# Reading a cupredoxin surface, one mutation at a time

The target is a cupredoxin domain-containing protein from an unclassified Nonomuraea, a bacterium. Cupredoxins are small, compact β-sandwich proteins. The binder is an antibody Fv, with a heavy chain (HC) and a light chain (LC), each numbered sequentially from its first residue.

Target sequence: MINVTVNEFSFVIAKRDLAAGTYTFMIDNVGSAPHAMALEGPAVGTQQSDVVDGGKQTEWTVTLQAGTYEVWCPVGNHRAQGMETTLTVK

Starting HC and LC: VH: EVKLDETGGGLVQPGRPMKLSCVASGFTRNNYGINWVRQSPEKGLEWVAQIITADPETETYYSDSVKGRFTISRDDSKSSVYLQMNNLRAEDMGIYYCTSHYDEGEYWGQGTLVTVSA VL: DVVMTQTPLSLPVSLGDQASISCRSSQSLVDIDGYSWLHWYLQKPGQSPKLLIYKASNRASGVPDRFSGSGSGTDFTLKISRVEAEDLGVYFCSQALDAPPTFGGGTKLEIK

The predicted pose of the binder on its target:
Amino acid sequence: MINVTVNEFSFVIAKRDLAAGTYTFMIDNVGSAPHAMALEGPAVGTQQSDVVDGGKQTEWTVTLQAGTYEVWCPVGNHRAQGMETTLTVK
Amino acid sequence: EVKLDETGGGLVQPGRPMKLSCVASGFTRNNYGINWVRQSPEKGLEWVAQIITADPETETYYSDSVKGRFTISRDDSKSSVYLQMNNLRAEDMGIYYCTSHYDEGEYWGQGTLVTVSA
Amino acid sequence: DVVMTQTPLSLPVSLGDQASISCRSSQSLVDIDGYSWLHWYLQKPGQSPKLLIYKASNRASGVPDRFSGSGSGTDFTLKISRVEAEDLGVYFCSQALDAPPTFGGGTKLEIK
């Protein structure tokens, strides 16, 4: 399980050195706005967590192959405001 | 239950500093956010700053109107969040609330009044 | 920043009247799940704001059913079906979809 803390407008991912495998992200929204975690890699289409209200948490299980993933918040204009990062899976 | 109590307001001259405190209790998880929101007759309610605890780090965020002048910080040993306000201006006058969204609730303190007057 | 416009600024009513307050946002408040991230607050004299309605139409815990919220997207309404003396104060709308969270200018509900 990997903790992911979100707010306006960041992802803080507790563990970023990932090997290929199945992961459960615990997405903890410590902000006020709704947020979600979306990711997309070269070999997979877009996958997305449930939207998480401010102050709440959700779990999201994904299987990751080796590669570089774009990670962003698909809610509103949050990506444009800088709510995005990358993950590299080895 | 989350409880938020602000202190430290008062009268201050323009250009001078003031430090506000928010005693924050009742959080059952380590990751949470505390905001400062201020209220003035002229501009109404305005978000000011946020501090979050995010494993592994603490992060801070500021409105454009206070960047470079205000610093939000925390001291976990005292269950407290602080707002250091430097170079205060007349437009900073108002009631300052600390707030948080946590679990099923939205929590506001009772507010502390900041008066900026020559 | 998302601009929130409330009307009226002052709303004088008699006890027992219906009251209606409008809030308009400068951009859509609808998230990807279809919820409108518009909240209503009541600030009674001498108190901090208290959450009244969240996500446009959901009453917060302990809020009487004479309060109702409606609307979607950019146009929202708060209604009080029968105003009581305890409803005095200033009503604010806010948006919580985009940062910074922003608030309407308030509507003062005045009795008599």
């Amino acid at each position: 399980m990997i903790n992911v803390t979100v707010n306006e407008f960041s992802f803080v991912i507790a563990k970023r050195d990932l090997a290929a495998g199945t992961y459960t992200f615990m997405i903890d929204n410590v902000g006020s706005a709704p947020h979600a975690m979306a990711l997309e890699g070269p070999a997979v289409g877009t996958q997305q967590s449930d939207v998480v209200d401010g102050g709440k948490q959700t779990e999201w299980t994904v299987t990751l192959q080796a590669g570089t993933y774009e990670v962003w918040c698909p809610v509103g204009n949050h990506r444009a405001q800088g709510m995005e990062t990358t993950l590299t899976v080895k | 239950e989350v409880k938020l109590d602000e202190t430290g307001g008062g009268l201050v001259q323009p250009g001078r500093p003031m430090k506000l405190s928010c005693v924050a209790s009742g959080f059952t998880r380590n990751n949470y956010g505390i905001n400062w929101v201020r209220q003035s007759p002229e501009k109404g309610l305005e978000w000011v700053a946020q501090i979050i605890t995010a494993d592994p780090e603490t992060e801070t965020y500021y409105s454009d109107s206070v960047k470079g002048r205000f610093t939000i910080s925390r001291d976990d040993s005292k269950s407290s969040v602080y707002l250091q306000m430097n170079n205060l201006r007349a437009e900073d006058m108002g009631i300052y609330y600390c707030t948080s969204h946590y679990d099923e609730g939205e929590y506001w303190g009772q507010g502390t009044l900041v008066t900026v007057s020559a | 920043d998302v601009v929130m416009t409330q009307t009226p600024l002052s709303l004088p009513v008699s006890l027992g009247d219906q009251a209606s307050i409008s809030c308009r946002s400068s951009q859509s408040l609808v998230d990807i799940d279809g919820y409108s991230w518009l909240h209503w607050y009541l600030q009674k004299p001498g108190q901090s704001p208290k959450l009244l309605i969240y996500k446009a139409s959901n009453r917060a815990s302990g809020v009487p059913d004479r309060f109702s919220g409606s609307g979607s997207g950019t146009d929202f309404t708060l209604k009080i079906s029968r105003v009581e003396a305890e409803d005095l104060g200033v009503y604010f709308c806010s948006q919580a979809l985009d940062a910074p969270p922003t608030f309407g200018g308030g509507t003062k509900l005045e009795i008599k």

The site combines strand and loop residues. Target V12, V30, P34, V51, P74 and V75 offer greasy surface, D28 and D53 carry negative charge, and K56 is positive. HC mostly covers the strands and the loops at 30–33 and 53–57, while LC reaches P34, V51, D53 and the stretch from P74 to Q81.

Every structure and every effect on binding described here is calculated; none has been measured. Each candidate is compared with the incumbent, the best design so far, which at first is the starting design.

## 1. LC D31F with LC K55R

I am working through a panel of designs and would really appreciate your view: do D31F in CDR-L1 and K55R in CDR-L2 make the binder stick better to the target?

Prediction: No, they make binding much worse, and the incumbent stays. Before the change, LC D31 lies only lightly against target V75, while LC K55 forms a salt bridge with target D53. Neither new side chain can be placed reliably in the model. Arginine keeps the positive charge, so charge alone doesn't explain the loss, and the pair can't be separated.

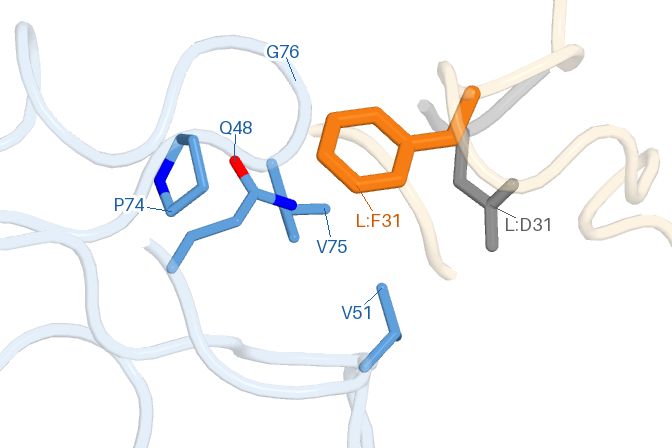
LC D31F beside target Q48, V51, P74, V75 and G76, with the old side chain in gray, the new one in orange and the target's residues in blue. The close-ups each come from a single predicted structure, whose polar contacts are dashed; the description keeps to bonds found in a majority of the models.

## 2. HC E104Q with LC K55N

Can E104Q in CDR-H3, together with K55N in CDR-L2, be regarded as beneficial for engagement of the target?

Prediction: No, the pair is detrimental, and the incumbent stays. HC E104 starts in a salt bridge with target K56, and LC K55 in one with target D53. Both replacements are neutral, and neither has a dependable modelled position. Losing charge pairing is a plausible reason, but this candidate can't say which position matters.

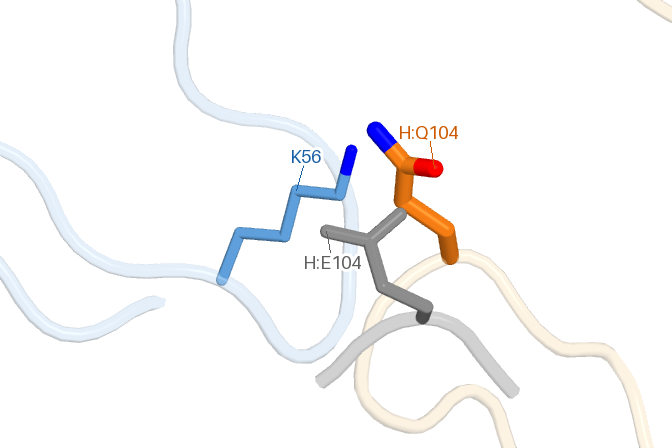
HC E104Q beside target K56.

## 3. HC A54L

Does A54L, in CDR-H2, compromise recognition of the target?

Prediction: No, recognition is essentially unaffected, so the incumbent is kept. HC A54 rests against target T5 and V12; L54 keeps only T5. Nearby, HC N31 and Q50 lose hydrogen bonds to target T5 and N7, and R29 leaves Q57. In return, N31 moves against V30, G33 gains a backbone hydrogen bond with V30, and N35 gains one to S32. The larger side chain seems to trade contacts rather than add to them.

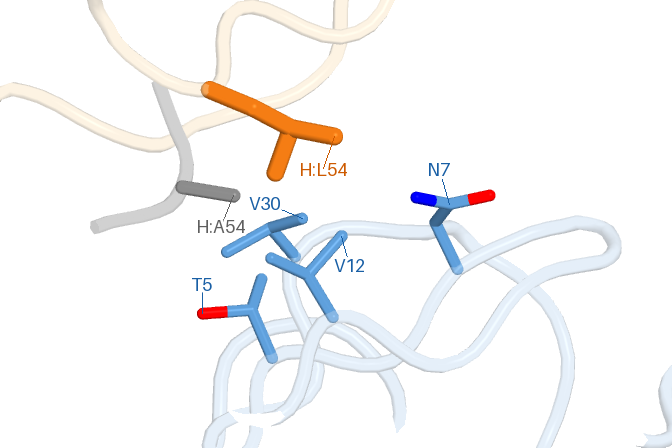
HC A54L beside target T5, N7, V12 and V30.

## 4. LC W37Y

Would W37Y, at a light-chain framework position, make the binder better?

Prediction: Probably, yes, and the candidate becomes the new incumbent. LC W37 lies against target P34 and D53; Y37 keeps the P34 contact but not the one with D53. LC D31 now contacts target V75 and hydrogen-bonds to the backbone of G76. Tyrosine is still aromatic but smaller and more polar, which may suit this mixed spot better.

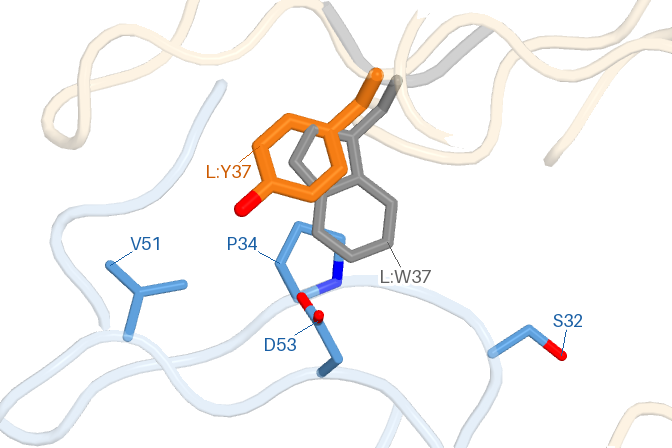
LC W37Y beside target S32, P34, V51 and D53.

## 5. LC D31T with LC L97V

I am still working through the panel and would value your view: do D31T in CDR-L1 and L97V in CDR-L3 make the binder stick better?

Prediction: No, binding stays roughly where it was, and the incumbent remains. T31 loses the hydrogen bond to target G76 and touches V75 only lightly. V97 gives up leucine's contact with G76 but keeps the backbone hydrogen bond to H78. Meanwhile LC Y37 gains a hydrogen bond to target D53, which may offset those losses.

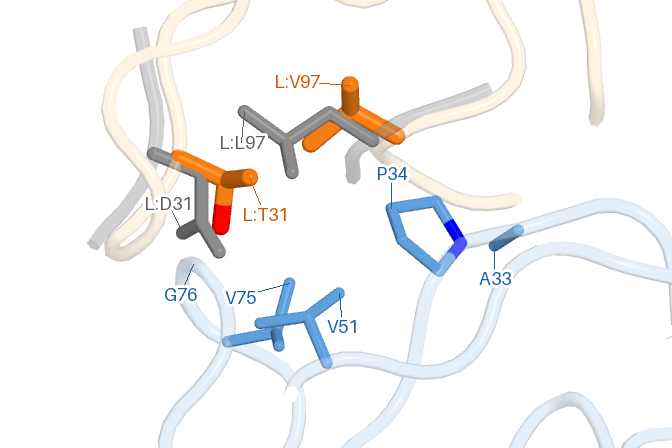
LC L97V and LC D31T beside target A33, P34, V51, V75 and G76.

## 6. LC D33N with LC A99G

Can D33N in CDR-L1 and A99G in CDR-L3 be regarded as beneficial for engagement of the target?

Prediction: Yes, together they are beneficial, and both carry forward. On paper the edited residues lose contact: N33 only grazes target V51, and G99 leaves F9 while keeping its backbone hydrogen bond to Q81. LC D31 also loses V75 and G76. LC Y37, however, now both hydrogen-bonds to and lies against D53. That may help, but the contacts don't show which mutation deserves credit.

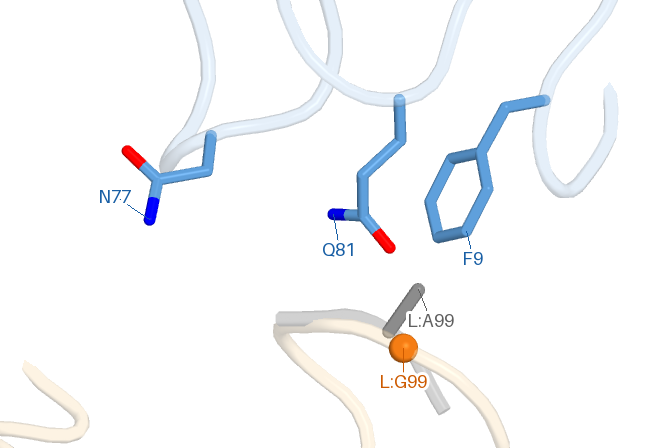
LC A99G beside target F9, N77 and Q81.

## 7. HC T53I with LC G99E

Does T53I in CDR-H2, combined with G99E in CDR-L3, compromise recognition of the target?

Prediction: Yes, recognition is badly compromised, and the incumbent stays. HC T53 has only slight contact with target T5 and V30, and I53 has no lasting contact. LC E99 reaches F9 but sits close to E8, another negative charge, and G99's backbone hydrogen bond to Q81 disappears. Repulsion between the two acids is a likely contributor, though T53I isn't tested alone.

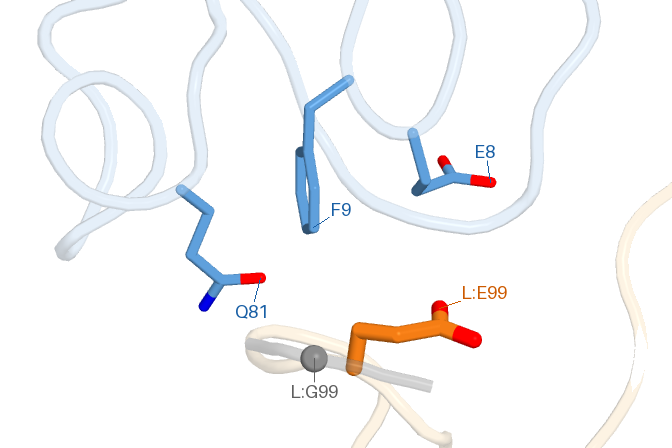
LC G99E beside target E8, F9 and Q81.

## 8. HC D103Y with LC Y37V

Would D103Y in CDR-H3 and Y37V in the light-chain framework make the binder better?

Prediction: Probably not; it looks much worse, and the incumbent stays. HC Y103 keeps the backbone-to-backbone hydrogen bond with target G55. LC V37 keeps P34 but loses both contacts with D53. Valine can't hydrogen-bond through its side chain, which may explain part of the drop; the share owed to D103Y is unknown.

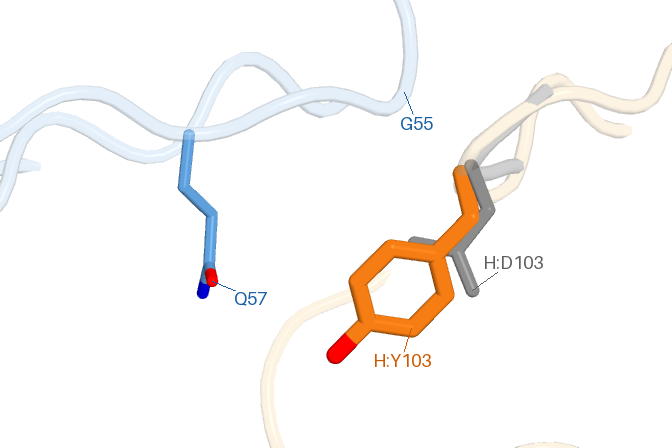
HC D103Y beside target G55 and Q57.

## 9. LC D98E with LC P101R

Next in the panel, and again I'd welcome your view: do D98E and P101R, both in CDR-L3, make the binder stick better to the target?

Prediction: Yes, they improve binding, and both join the incumbent. LC D98 hydrogen-bonds to the backbone of target N77 and to Q81. E98 keeps both bonds and also lies against G76 and N77. R101 only brushes S32, where P101 has no lasting contact. Glutamate has the same charge on a longer side chain, a plausible source of the extra contact, but P101R could contribute too.

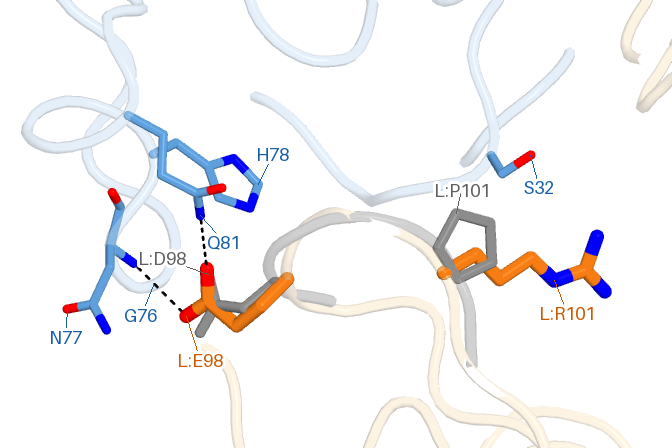
LC D98E and LC P101R beside target S32, G76, N77, H78 and Q81.

## 10. HC R29Y with LC A96M

Can R29Y in CDR-H1 and A96M in CDR-L3 be regarded as beneficial for engagement of the target?

Prediction: No, the pair is strongly detrimental, and the incumbent stays. HC R29 hydrogen-bonds to the backbone of target G55 and lies along Q57; Y29 retains only a faint touch on Q57. LC M96 gains contact with S32, without rescuing the candidate. Losing arginine's positive charge and its hydrogen bond is a reasonable suspect, though not an isolated one.

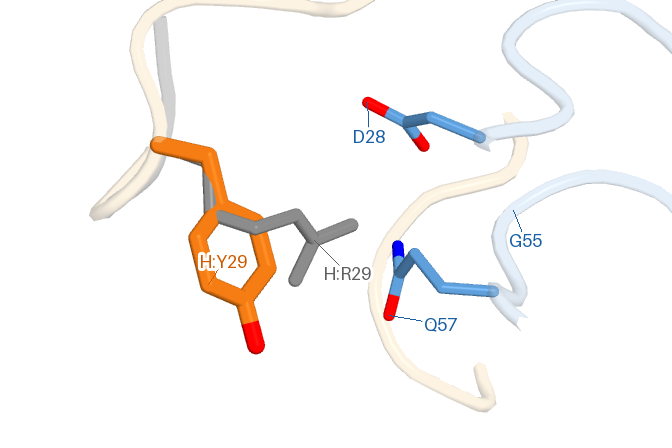
HC R29Y beside target D28, G55 and Q57.

## 11. HC R29V with LC D31W

Does R29V in CDR-H1, paired with D31W in CDR-L1, compromise recognition of the target?

Prediction: Yes, recognition is heavily compromised, and the incumbent stays. V29 cannot replace arginine's charge or side-chain hydrogen bond to target G55. LC D31 makes only light contact with V51 and V75 beforehand. Neither new side chain settles into a trustworthy modelled position, so the blame can't be divided.

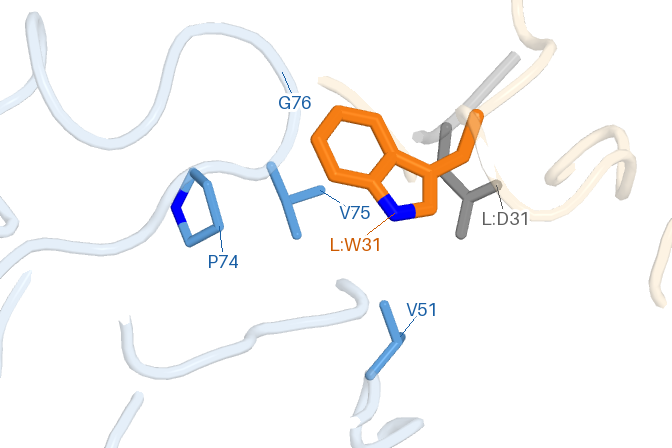
LC D31W beside target V51, P74, V75 and G76.

## 12. HC G33V

Would G33V, in CDR-H1, make the binder better?

Prediction: Probably not; it looks much worse, and the incumbent stays. V33 makes fuller contact with target V30 than glycine does, and HC R29 gains a salt bridge with D28. Yet R29 loses Q57, I52 loses V30 and Y61 loses N7. The added bulk probably disturbs its neighbours more than its own greasy contact repays.

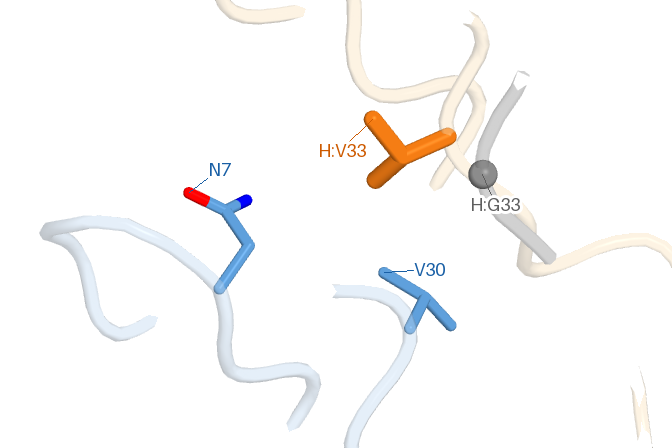
HC G33V beside target N7 and V30.

## 13. HC G33V with LC E98V

One more pairing where I'd appreciate your view: do G33V in CDR-H1 and E98V in CDR-L3 make the binder stick better?

Prediction: No, they make binding much worse, and the incumbent stays. LC E98 starts with hydrogen bonds to target Q81 and the N77 backbone, which valine's side chain cannot make. Neither replacement is confidently placed. Since G33V alone is already predicted to be very costly, the effect of E98V remains unclear.

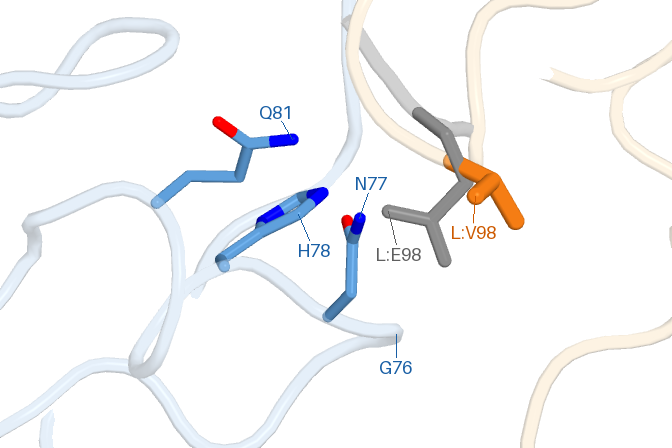
LC E98V beside target G76, N77, H78 and Q81.

## 14. LC Y37T with LC L97V

Can Y37T in the framework and L97V in CDR-L3 be regarded as beneficial for engagement of the target?

Prediction: No, they are strongly detrimental, and the incumbent stays. T37 still meets target P34 but loses D53. V97 keeps its backbone hydrogen bond to H78 and drops P34. LC E98 also loses G76 and its bond to the N77 backbone. Threonine is polar but not aromatic, so the missing ring may matter, although L97V could share the blame.

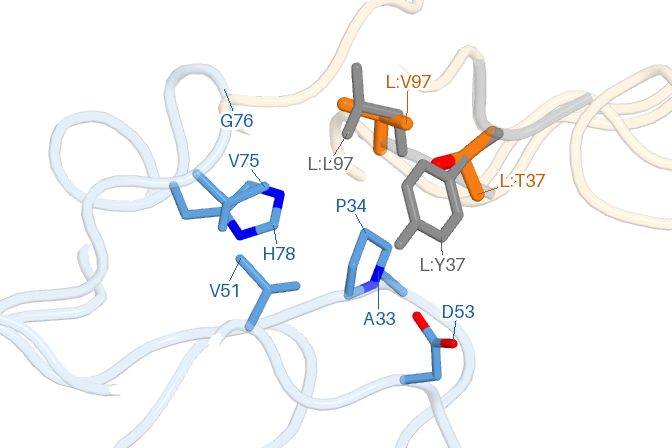
LC L97V and LC Y37T beside target A33, P34, V51, D53, V75, G76 and H78.

## 15. HC D103N with HC E104K

Does the CDR-H3 pair D103N and E104K compromise recognition of the target?

Prediction: No, recognition is roughly unchanged, and the incumbent stays. N103 keeps the backbone-to-backbone hydrogen bond with target G55. K104 loses the salt bridge with K56 and finds no lasting contact, while R29 leaves Q57. The contacts don't explain why this costs so little, but they caution against treating the E104 salt bridge as essential.

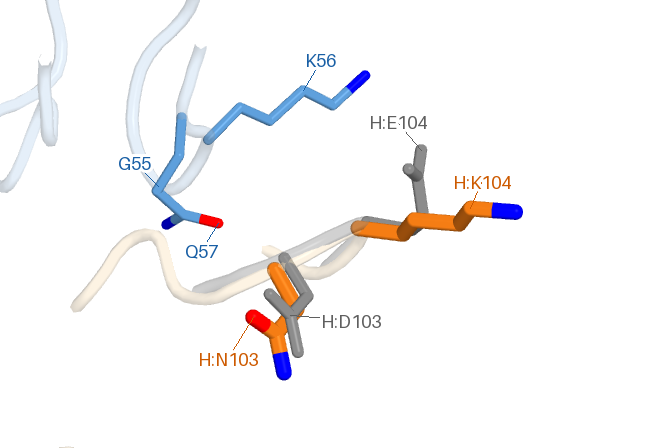
HC D103N and HC E104K beside target G55, K56 and Q57.

## 16. HC Y32W with HC T53S

Would Y32W in CDR-H1 and T53S in CDR-H2 make the binder better?

Prediction: Probably, yes, and both mutations enter the incumbent. W32 touches target V30 as lightly as Y32 does, and S53 makes slight contact with T5 and V30. HC N31 loses its hydrogen bond to T5, while R29 gains a salt bridge with D28. That opposite-charge pairing may help, but it also appears in the failed G33V model, so it isn't sufficient by itself.

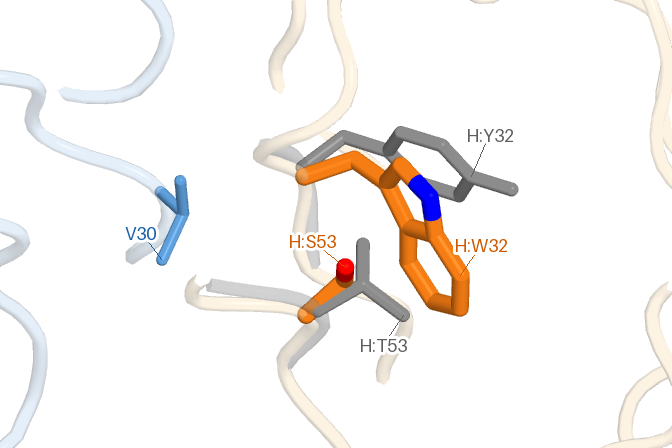
HC T53S and HC Y32W beside target V30.

## 17. HC D103Y with LC Y37I

A last view, please: do D103Y in CDR-H3 and Y37I in the light-chain framework make the binder stick better to the target?

Prediction: No, they make binding much worse, and the incumbent stays. Y103 again keeps the backbone hydrogen bond with target G55. I37 holds on to P34 but loses D53, as V37 does. Isoleucine is greasy but has neither ring nor hydroxyl, which may be why it falls short; D103Y remains a possible contributor.

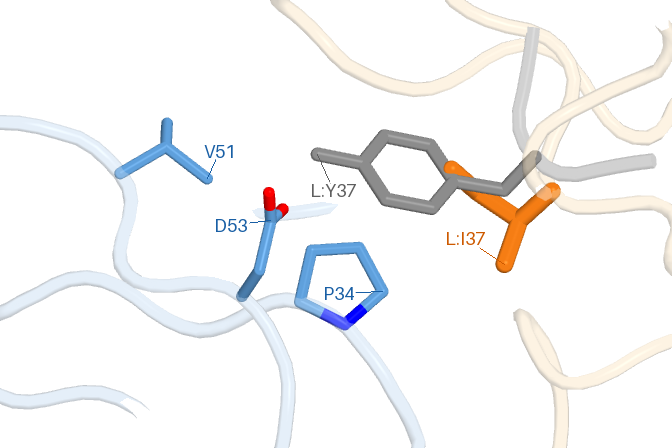
LC Y37I beside target P34, V51 and D53.

## The overall best design

The best design is the candidate with HC Y32W and T53S, added to LC D33N, W37Y, D98E, A99G and P101R. It is predicted to bind far better than the starting design.

Final HC and LC: VH: EVKLDETGGGLVQPGRPMKLSCVASGFTRNNWGINWVRQSPEKGLEWVAQIISADPETETYYSDSVKGRFTISRDDSKSSVYLQMNNLRAEDMGIYYCTSHYDEGEYWGQGTLVTVSA VL: DVVMTQTPLSLPVSLGDQASISCRSSQSLVDINGYSYLHWYLQKPGQSPKLLIYKASNRASGVPDRFSGSGSGTDFTLKISRVEAEDLGVYFCSQALEGPRTFGGGTKLEIK

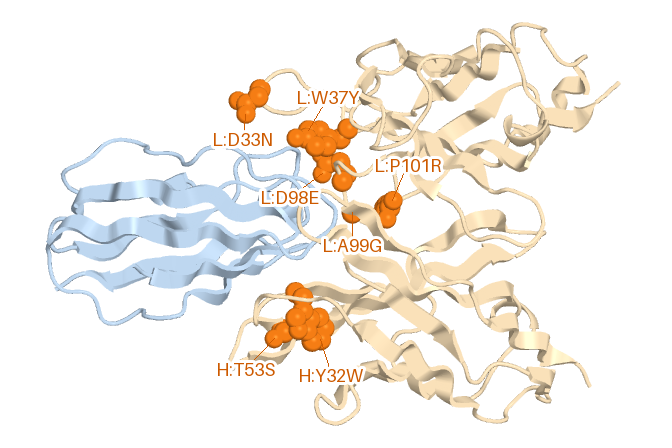
The whole final complex, with the target in pale blue, the binder in pale orange and the side chains that differ from the start as orange spheres.

## What this target wants from a binder

The predictions favor tyrosine at LC 37, where an aromatic ring meets target P34 and a hydroxyl can serve D53. Tryptophan ranks lower in a direct comparison; valine, isoleucine and threonine all appear in much weaker pairs.

At HC 33, keep glycine: valine alone is predicted to be very costly. At HC 29, arginine looks valuable for target G55, Q57 and D28, since both pairs that remove it fare badly. At LC 55, lysine suits acidic D53, and neither pair that replaces it does well.

At LC 98, a long acidic side chain suits N77 and Q81, though its gain arrives alongside P101R. At LC 99, stay small and avoid an acid near E8. At LC 31, the large aromatics appear only in poor pairs, while threonine is tolerated beside L97V.

Other positions are more forgiving or less certain. HC 54 accepts alanine or leucine. HC 104 can pair with K56, yet lysine is tolerated there beside D103N. Tyrosine at HC 103 is best treated cautiously, because it is never tested apart from a change at LC 37. The separate contributions of HC Y32W and T53S, and of LC D33N and A99G, remain open.